The binder covers a largely helical surface of a bacterial DUF4065 domain-containing protein, where aromatic and other greasy side chains lie among charged groups and histidine-bearing loops. Every structure here is modelled, and any effect on binding is computed rather than measured.

Target: MRFVYDQRKTAQAAAFLIRLAGGSLNYMVLIKLLYLADRESLIDTGIPITGDRMVAMPHGPVLSGILDEIHLGDGSGRTSVWYEYITEPVAHSVSLRKDAESDELSDYEMEVLSRSFEKFGHMNRWQLVAFTHKLPEWADPNGSSRPIAPEDILRSVGKSDDEIEALTQEAEAVWFVRTP

Starting binder: QPGPDEILTKEEVLEFLEELAKRQGMTESTYEFMKKAIEEAINKEGKKFNQKEVEQYADDKLLEAFFNSYR

This is the structural model for those sequences.
Amino acid sequence: MRFVYDQRKTAQAAAFLIRLAGGSLNYMVLIKLLYLADRESLIDTGIPITGDRMVAMPHGPVLSGILDEIHLGDGSGRTSVWYEYITEPVAHSVSLRKDAESDELSDYEMEVLSRSFEKFGHMNRWQLVAFTHKLPEWADPNGSSRPIAPEDILRSVGKSDDEIEALTQEAEAVWFVRTP
Amino acid sequence: QPGPDEILTKEEVLEFLEELAKRQGMTESTYEFMKKAIEEAINKEGKKFNQKEVEQYADDKLLEAFFNSYR
Repeated sequence: MRFVYDQRKTAQAAAFLIRLAGGSLNYMVLIKLLYLADRESLIDTGIPITGDRMVAMPHGPVLSGILDEIHLGDGSGRTSVWYEYITEPVAHSVSLRKDAESDELSDYEMEVLSRSFEKFGHMNRWQLVAFTHKLPEWADPNGSSRPIAPEDILRSVGKSDDEIEALTQEAEAVWFVRTP
Repeated sequence: QPGPDEILTKEEVLEFLEELAKRQGMTESTYEFMKKAIEEAINKEGKKFNQKEVEQYADDKLLEAFFNSYR
């Protein structure tokens, strides 16, 4: 199953978490909180908030689109929706560029983000690595990286093959309409 | 017990790293990764560390591995 990556919604979701953290947040913590929010939304509704790719890395799962944005930086000369809302890292932390609107986030999605922050926002980056290593969809990629299939997450929480197939067909229909 | 700005022996660095790992909740695999990286910095590059520098180096290595393993 595959999802449409929504860059503006993703930036607003990240900004929402950074605001809850007081305006600044370590970007590994940010990526972990977003992963856990996407995971919860996927389990609850069959659709993640960001639509980003989930990837298993040695220090736990990440969202690869967000990781690429942070790695490439604002100074690349490209237009970036992410950097409309969020600064480049300083001492491994990112901050809000502005008071973020949330018009791309539903009330449900804001609730999921708030729950992720409430449950996990007190954890440091080392504790989040340790916690996410225990997730059933994560397996040590032995110094490399490996895609995490959304179906593996759904299966791990007891979704049937028929339920997963129905959700896959819904996601595929949306993907087909929304992508070239 | 050395102060935060005092240069540590190799043995003191590894003791502090183990205490840091317990306090911060590192996994065994993350601790072993950091231990190897710090031992190489001391043995191969002659780096010297105080307590603050050990903690900063571990943080930098976590973030490096975060990007390097992706690439």

The binder's third helix runs across target Tyr27, Met28 and Arg125, and all three helices meet target Trp126. Each candidate makes its substitutions in the best design so far and is compared with it.

What does Asp60Leu do in helix 3?

Prediction: Binding weakens. Binder Asp60 hydrogen-bonds to target His92, which a leucine side chain cannot do. That loss may be the cause, but the candidate has no reliable pose to inspect.

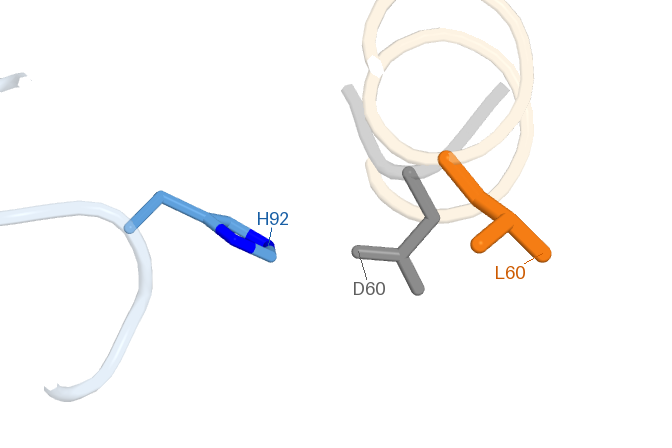
Asp60Leu beside target His92, with the old side chain gray, the new one orange and target residues blue. These views use one predicted model apiece and draw its polar contacts as dashes; a bond that most other predictions lack is treated as absent in the text.

How does Gln24Leu/Gly25Ala/Phe33His fare, spanning helices 1 and 2?

Prediction: The trio weakens binding. Binder Gln24 hydrogen-bonds to target Asn124 and rests on Trp126, while the other two positions only graze the target. Leucine lacks the polar tip, but the pose is uncertain and no substitution can be singled out.

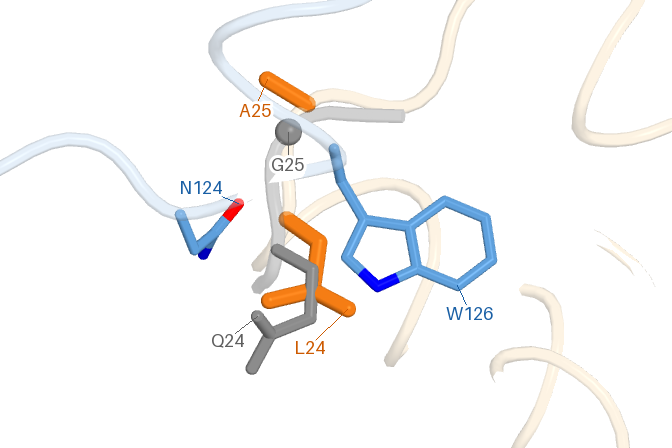
Gln24Leu and Gly25Ala with target Asn124 and Trp126.

What follows from Tyr70Val in the binder's tail?

Prediction: Binding is about unchanged, and tyrosine stays. Its ring lies against target Met57, Ser64, Leu67 and Asp68, with a hydrogen bond to Asp68. Valine keeps only Met57, so the other contacts seem to add little overall.

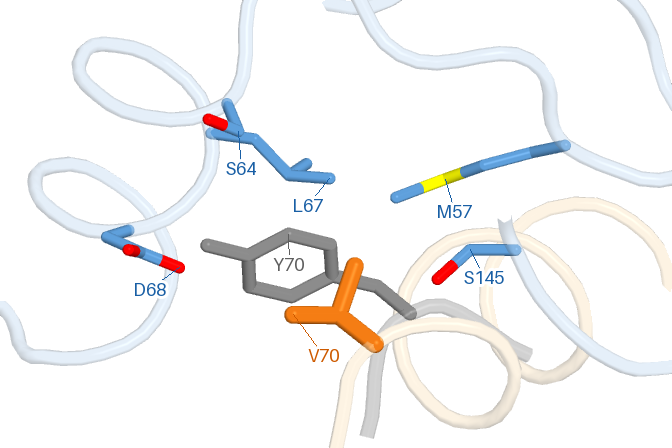
Tyr70Val with target Met57, Ser64, Leu67, Asp68 and Ser145.

What happens with Leu62Arg in helix 3?

Prediction: Binding weakens greatly. Binder Leu62 nestles among target Met28, His59, Arg125 and Trp126. Arginine would put a positive charge in a greasy site beside another arginine, a likely explanation, although no dependable pose emerges.

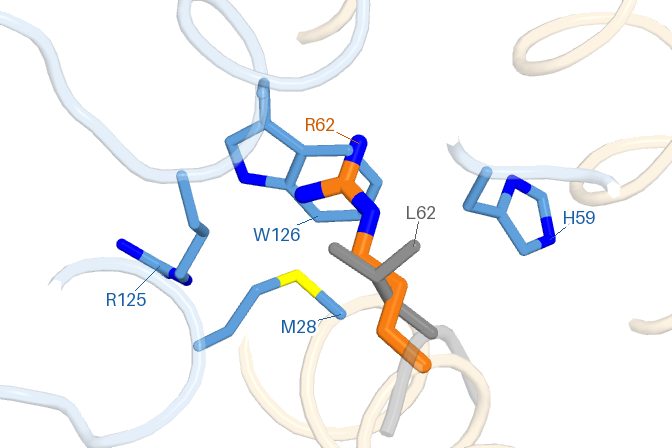
Leu62Arg, laid onto the earlier pose, with target Met28, His59, Arg125 and Trp126.

How does Tyr70Glu in the tail compare?

Prediction: It strengthens binding and is kept. The ring's contacts give way to a backbone hydrogen bond with target Ser145. Binder Arg71 moves in against target Met57 and Leu67 and hydrogen-bonds to Ser64. Since valine brings no gain, removing the ring seems insufficient, and an acid may favor this rearrangement.

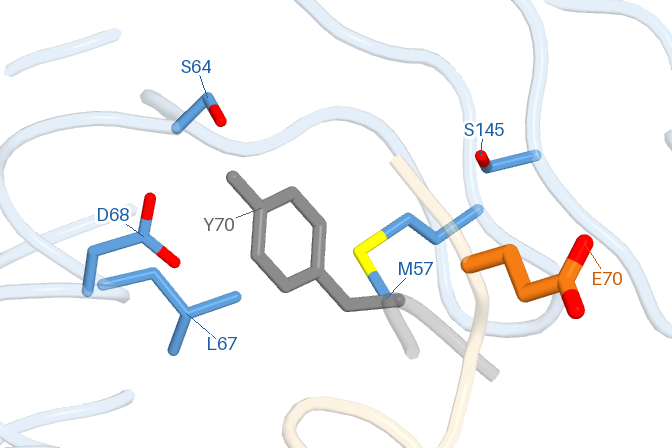
Tyr70Glu with target Met57, Ser64, Leu67, Asp68 and Ser145.

What is the effect of Phe67Leu, late in helix 3?

Prediction: Binding strengthens greatly, and leucine is carried forward. It keeps target Tyr27 and His71 but trades target Leu67 for Ile70. New hydrogen bonds join binder Leu63 to target Tyr27 and binder Asn68 to target His71, though others lapse. The smaller side chain probably lets the helix seat better.

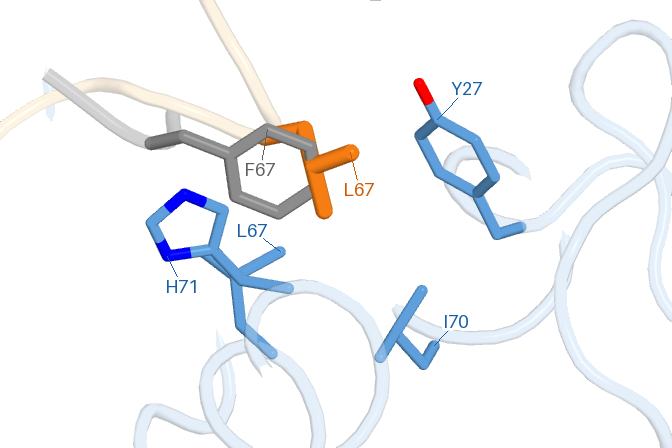
Phe67Leu with target Tyr27, Leu67, Ile70 and His71.

What does Glu11Asp/Leu20Phe/Gln24Glu do in helix 1?

Prediction: The set strengthens binding and is retained. Binder Phe20 reaches target Trp126, which leucine does not steadily touch. Binder Glu24 keeps glutamine's contacts and restores a backbone hydrogen bond to target Asn124. Position 11 stays off the interface. Fuller cover of the tryptophan may help, but credit belongs to the group.

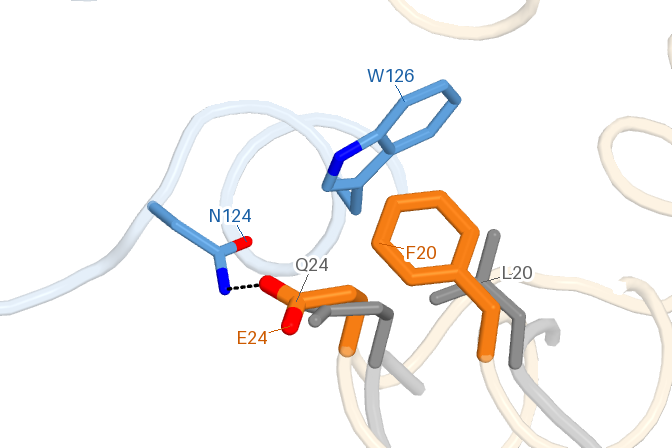
Gln24Glu and Leu20Phe with target Asn124 and Trp126.

How does Glu39Lys/Leu63Ser/Ser69Gly fare, from helix 2 to the tail?

Prediction: Binding is much weaker. Binder Leu63 touches target Tyr27, Met28, His92 and Arg125. Serine gives up Met28 and Arg125 while gaining a hydrogen bond to Asn26. Binder Asp60 also loses its bond to target His92. Positions 39 and 69 have little or no target contact, and the blame cannot be divided.

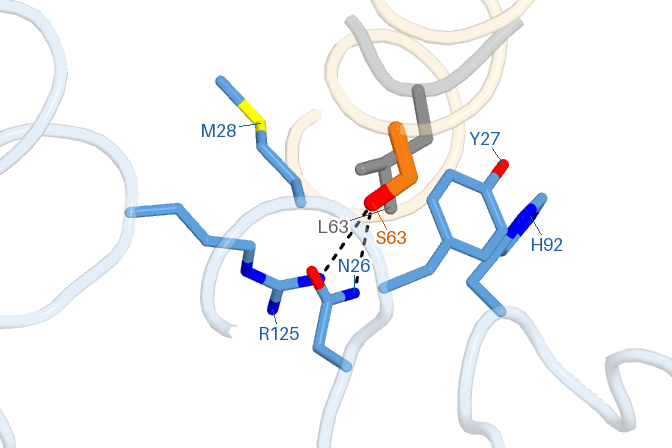
Leu63Ser with target Asn26, Tyr27, Met28, His92 and Arg125.

What about Phe16Tyr/Met34Ile/Leu63Ser, one in each helix?

Prediction: Binding hardly changes, and the set is not adopted. Binder position 16 stays clear of the target, and isoleucine at 34 meets target Trp126 as methionine does. Serine at 63 retains only target His92 and the backbone bond to Tyr27.

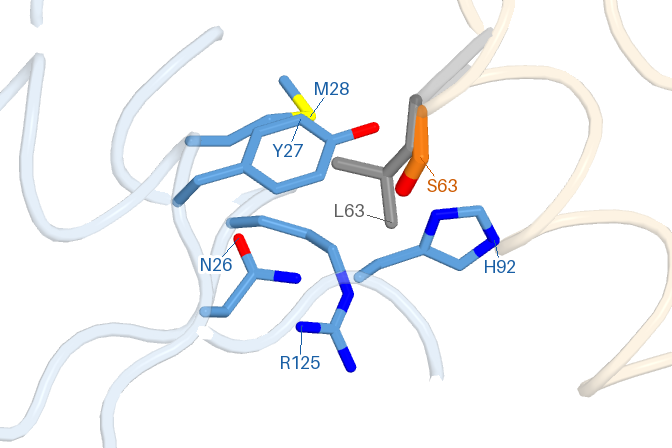
Leu63Ser with target Asn26, Tyr27, Met28, His92 and Arg125.

What does Leu63Ser do alone?

Prediction: Alone, it weakens binding. The backbone bond to target Tyr27 survives, but contact with Met28 and Arg125 goes, suggesting that leucine's bulk is useful. The previous candidate's other substitutions may offset that cost, though the contacts do not show how.

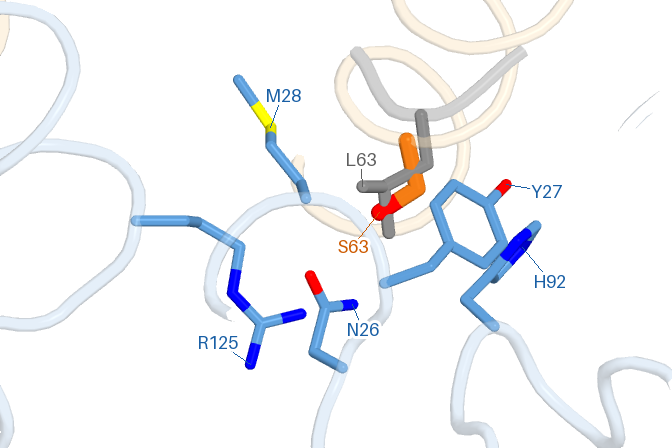
Leu63Ser alone, with target Asn26, Tyr27, Met28, His92 and Arg125.

What comes of Thr27Ser/Phe66Ile/Ser69Gly, in the first loop, helix 3 and the tail?

Prediction: Together they strengthen binding, and all are kept. Binder Ser27 adds a hydrogen bond to target His133, and binder Thr30 gains one to target His59. Binder Ile66 lets go of target Ile31 but holds Tyr27, Met28, Val62 and Leu67. Position 69 still only brushes the target. The added bonds may explain the shared gain.

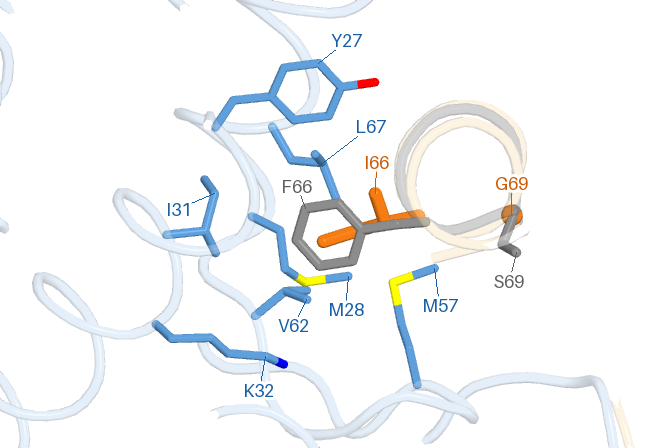
Phe66Ile and Ser69Gly with target Tyr27, Met28, Ile31, Met57, Val62 and Leu67.

How does Phe33Gly/Ala58Glu/Arg71Met fare, in helices 2 and 3 and the tail?

Prediction: Binding weakens sharply. Glycine abandons target His59, glutamate brings charge against target Trp126, and methionine loses arginine's salt bridge to target Asp68. The pose shifts, and the bonds to target His59 and His133 vanish. Any of these could contribute.

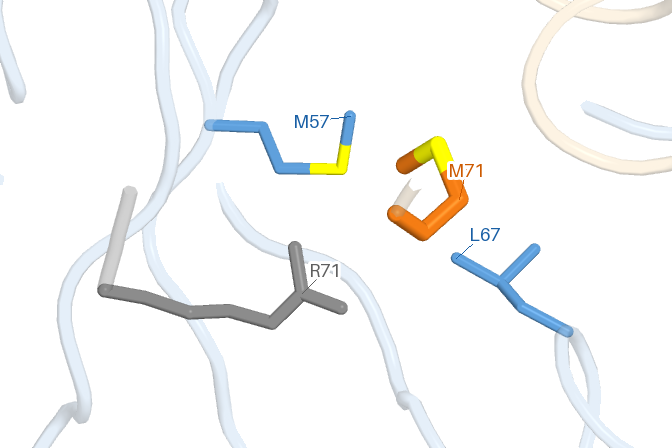
Arg71Met with target Met57 and Leu67, the old binder laid onto the new pose.

What does Phe33Trp/Ala58Phe/Asp59Leu do in helices 2 and 3?

Prediction: This set weakens binding substantially. The larger rings still meet target His59 and Trp126, respectively, but leucine cannot keep aspartate's salt bridge to target Arg125. Binder Thr30 also parts from target His59. Lost charge pairing and crowding are both plausible causes.

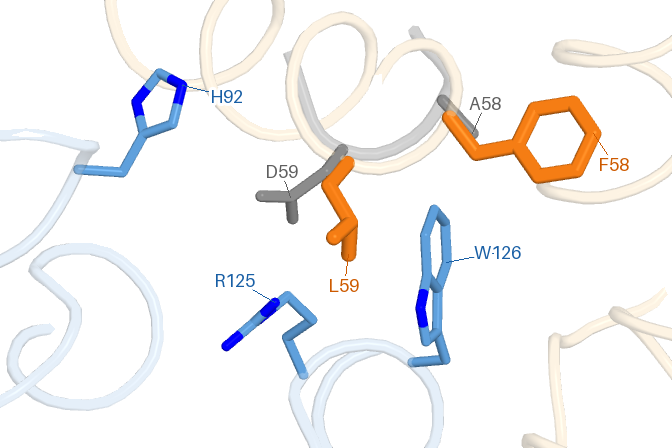
Asp59Leu and Ala58Phe with target His92, Arg125 and Trp126.

What changes with Glu70Asp in the tail?

Prediction: Binding stays about level, and glutamate remains. Both acids allow the backbone hydrogen bond to target Ser145, so their length appears unimportant.

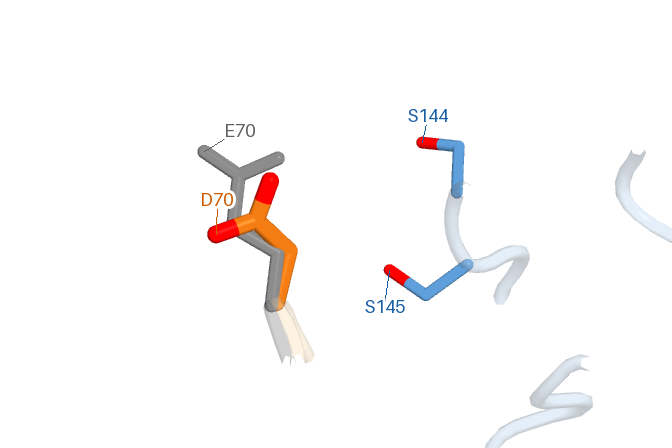
Glu70Asp with target Ser144 and Ser145.

How does Leu62Phe/Leu63Ile/Ile66Phe fare along helix 3?

Prediction: A large weakening follows. Binder Phe62 trades target Arg125 for Val129, and binder Phe66 adds target Ile31 and His59. Yet hydrogen bonds to target Tyr27, His59 and His133 disappear. The combined bulk may keep the binder from settling closely.

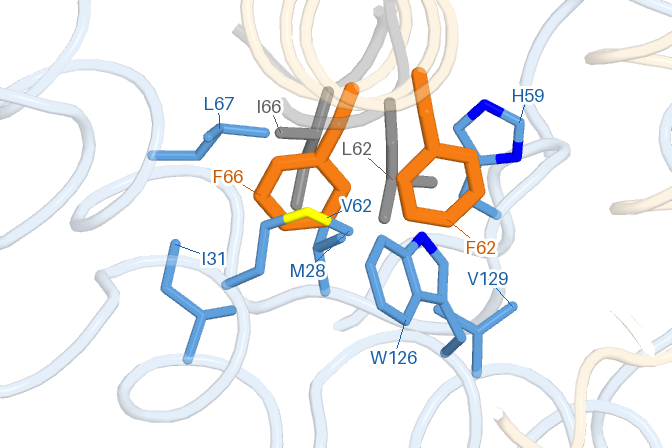
Ile66Phe and Leu62Phe with target Met28, Ile31, His59, Val62, Leu67, Trp126 and Val129.

What does Glu24His/Ser29Thr/Ala65Leu do, one in each helix?

Prediction: Binding weakens considerably. Histidine keeps the backbone bond to target Asn124 but loses the side-chain one. Threonine and leucine make firmer contact with target His133 and Pro58, respectively, while binder Leu63 loses its bond to target Tyr27. The new packing seems a poor exchange, though no substitution is isolated.

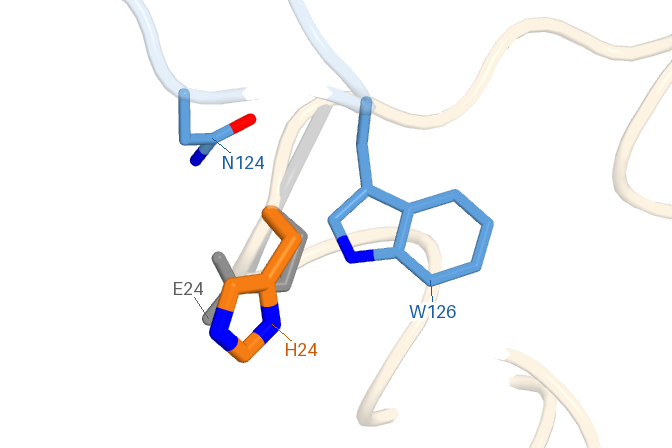
Glu24His with target Asn124 and Trp126.

The best design overall carries Glu11Asp/Leu20Phe/Gln24Glu/Thr27Ser/Phe66Ile/Phe67Leu/Ser69Gly/Tyr70Glu. It has a confidently modelled interface and is predicted to bind far more strongly than the start.

Final binder: QPGPDEILTKDEVLEFLEEFAKREGMSESTYEFMKKAIEEAINKEGKKFNQKEVEQYADDKLLEAILNGER

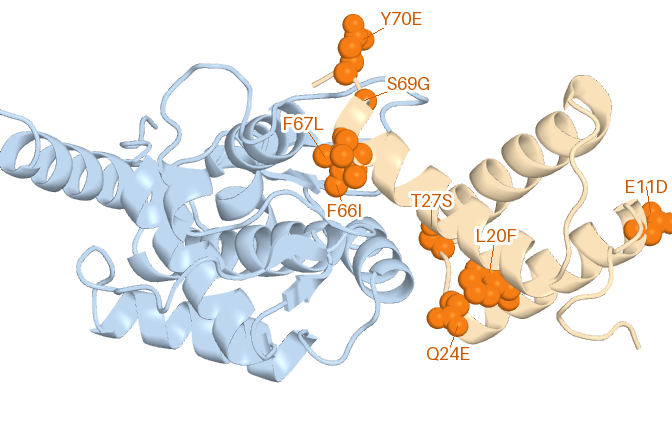
The final complex, with the target pale blue, the binder pale orange and side chains that differ from the start as orange spheres.

The predictions favor a binder that surrounds target Trp126 with Phe20, Met26, Met34, Ala58 and Leu62, and covers the patch around target Tyr27 and Met28 with aliphatic side chains at 62, 63, 66 and 67. Leucine in place of phenylalanine at 67 has the strongest support from a single substitution.

Around that core, they favor polar partners: binder Glu24 for target Asn124, Ser27 for His133, Thr30 for His59, Asp59 for Arg125, Asp60 for His92 and Arg71 for Asp68, with either acid at binder position 70. Several of these preferences rest only on grouped substitutions.

They argue against arginine at binder position 62, leucine at 60 and serine alone at 63, and, less certainly, against extra bulk along helix 3 that costs hydrogen bonds.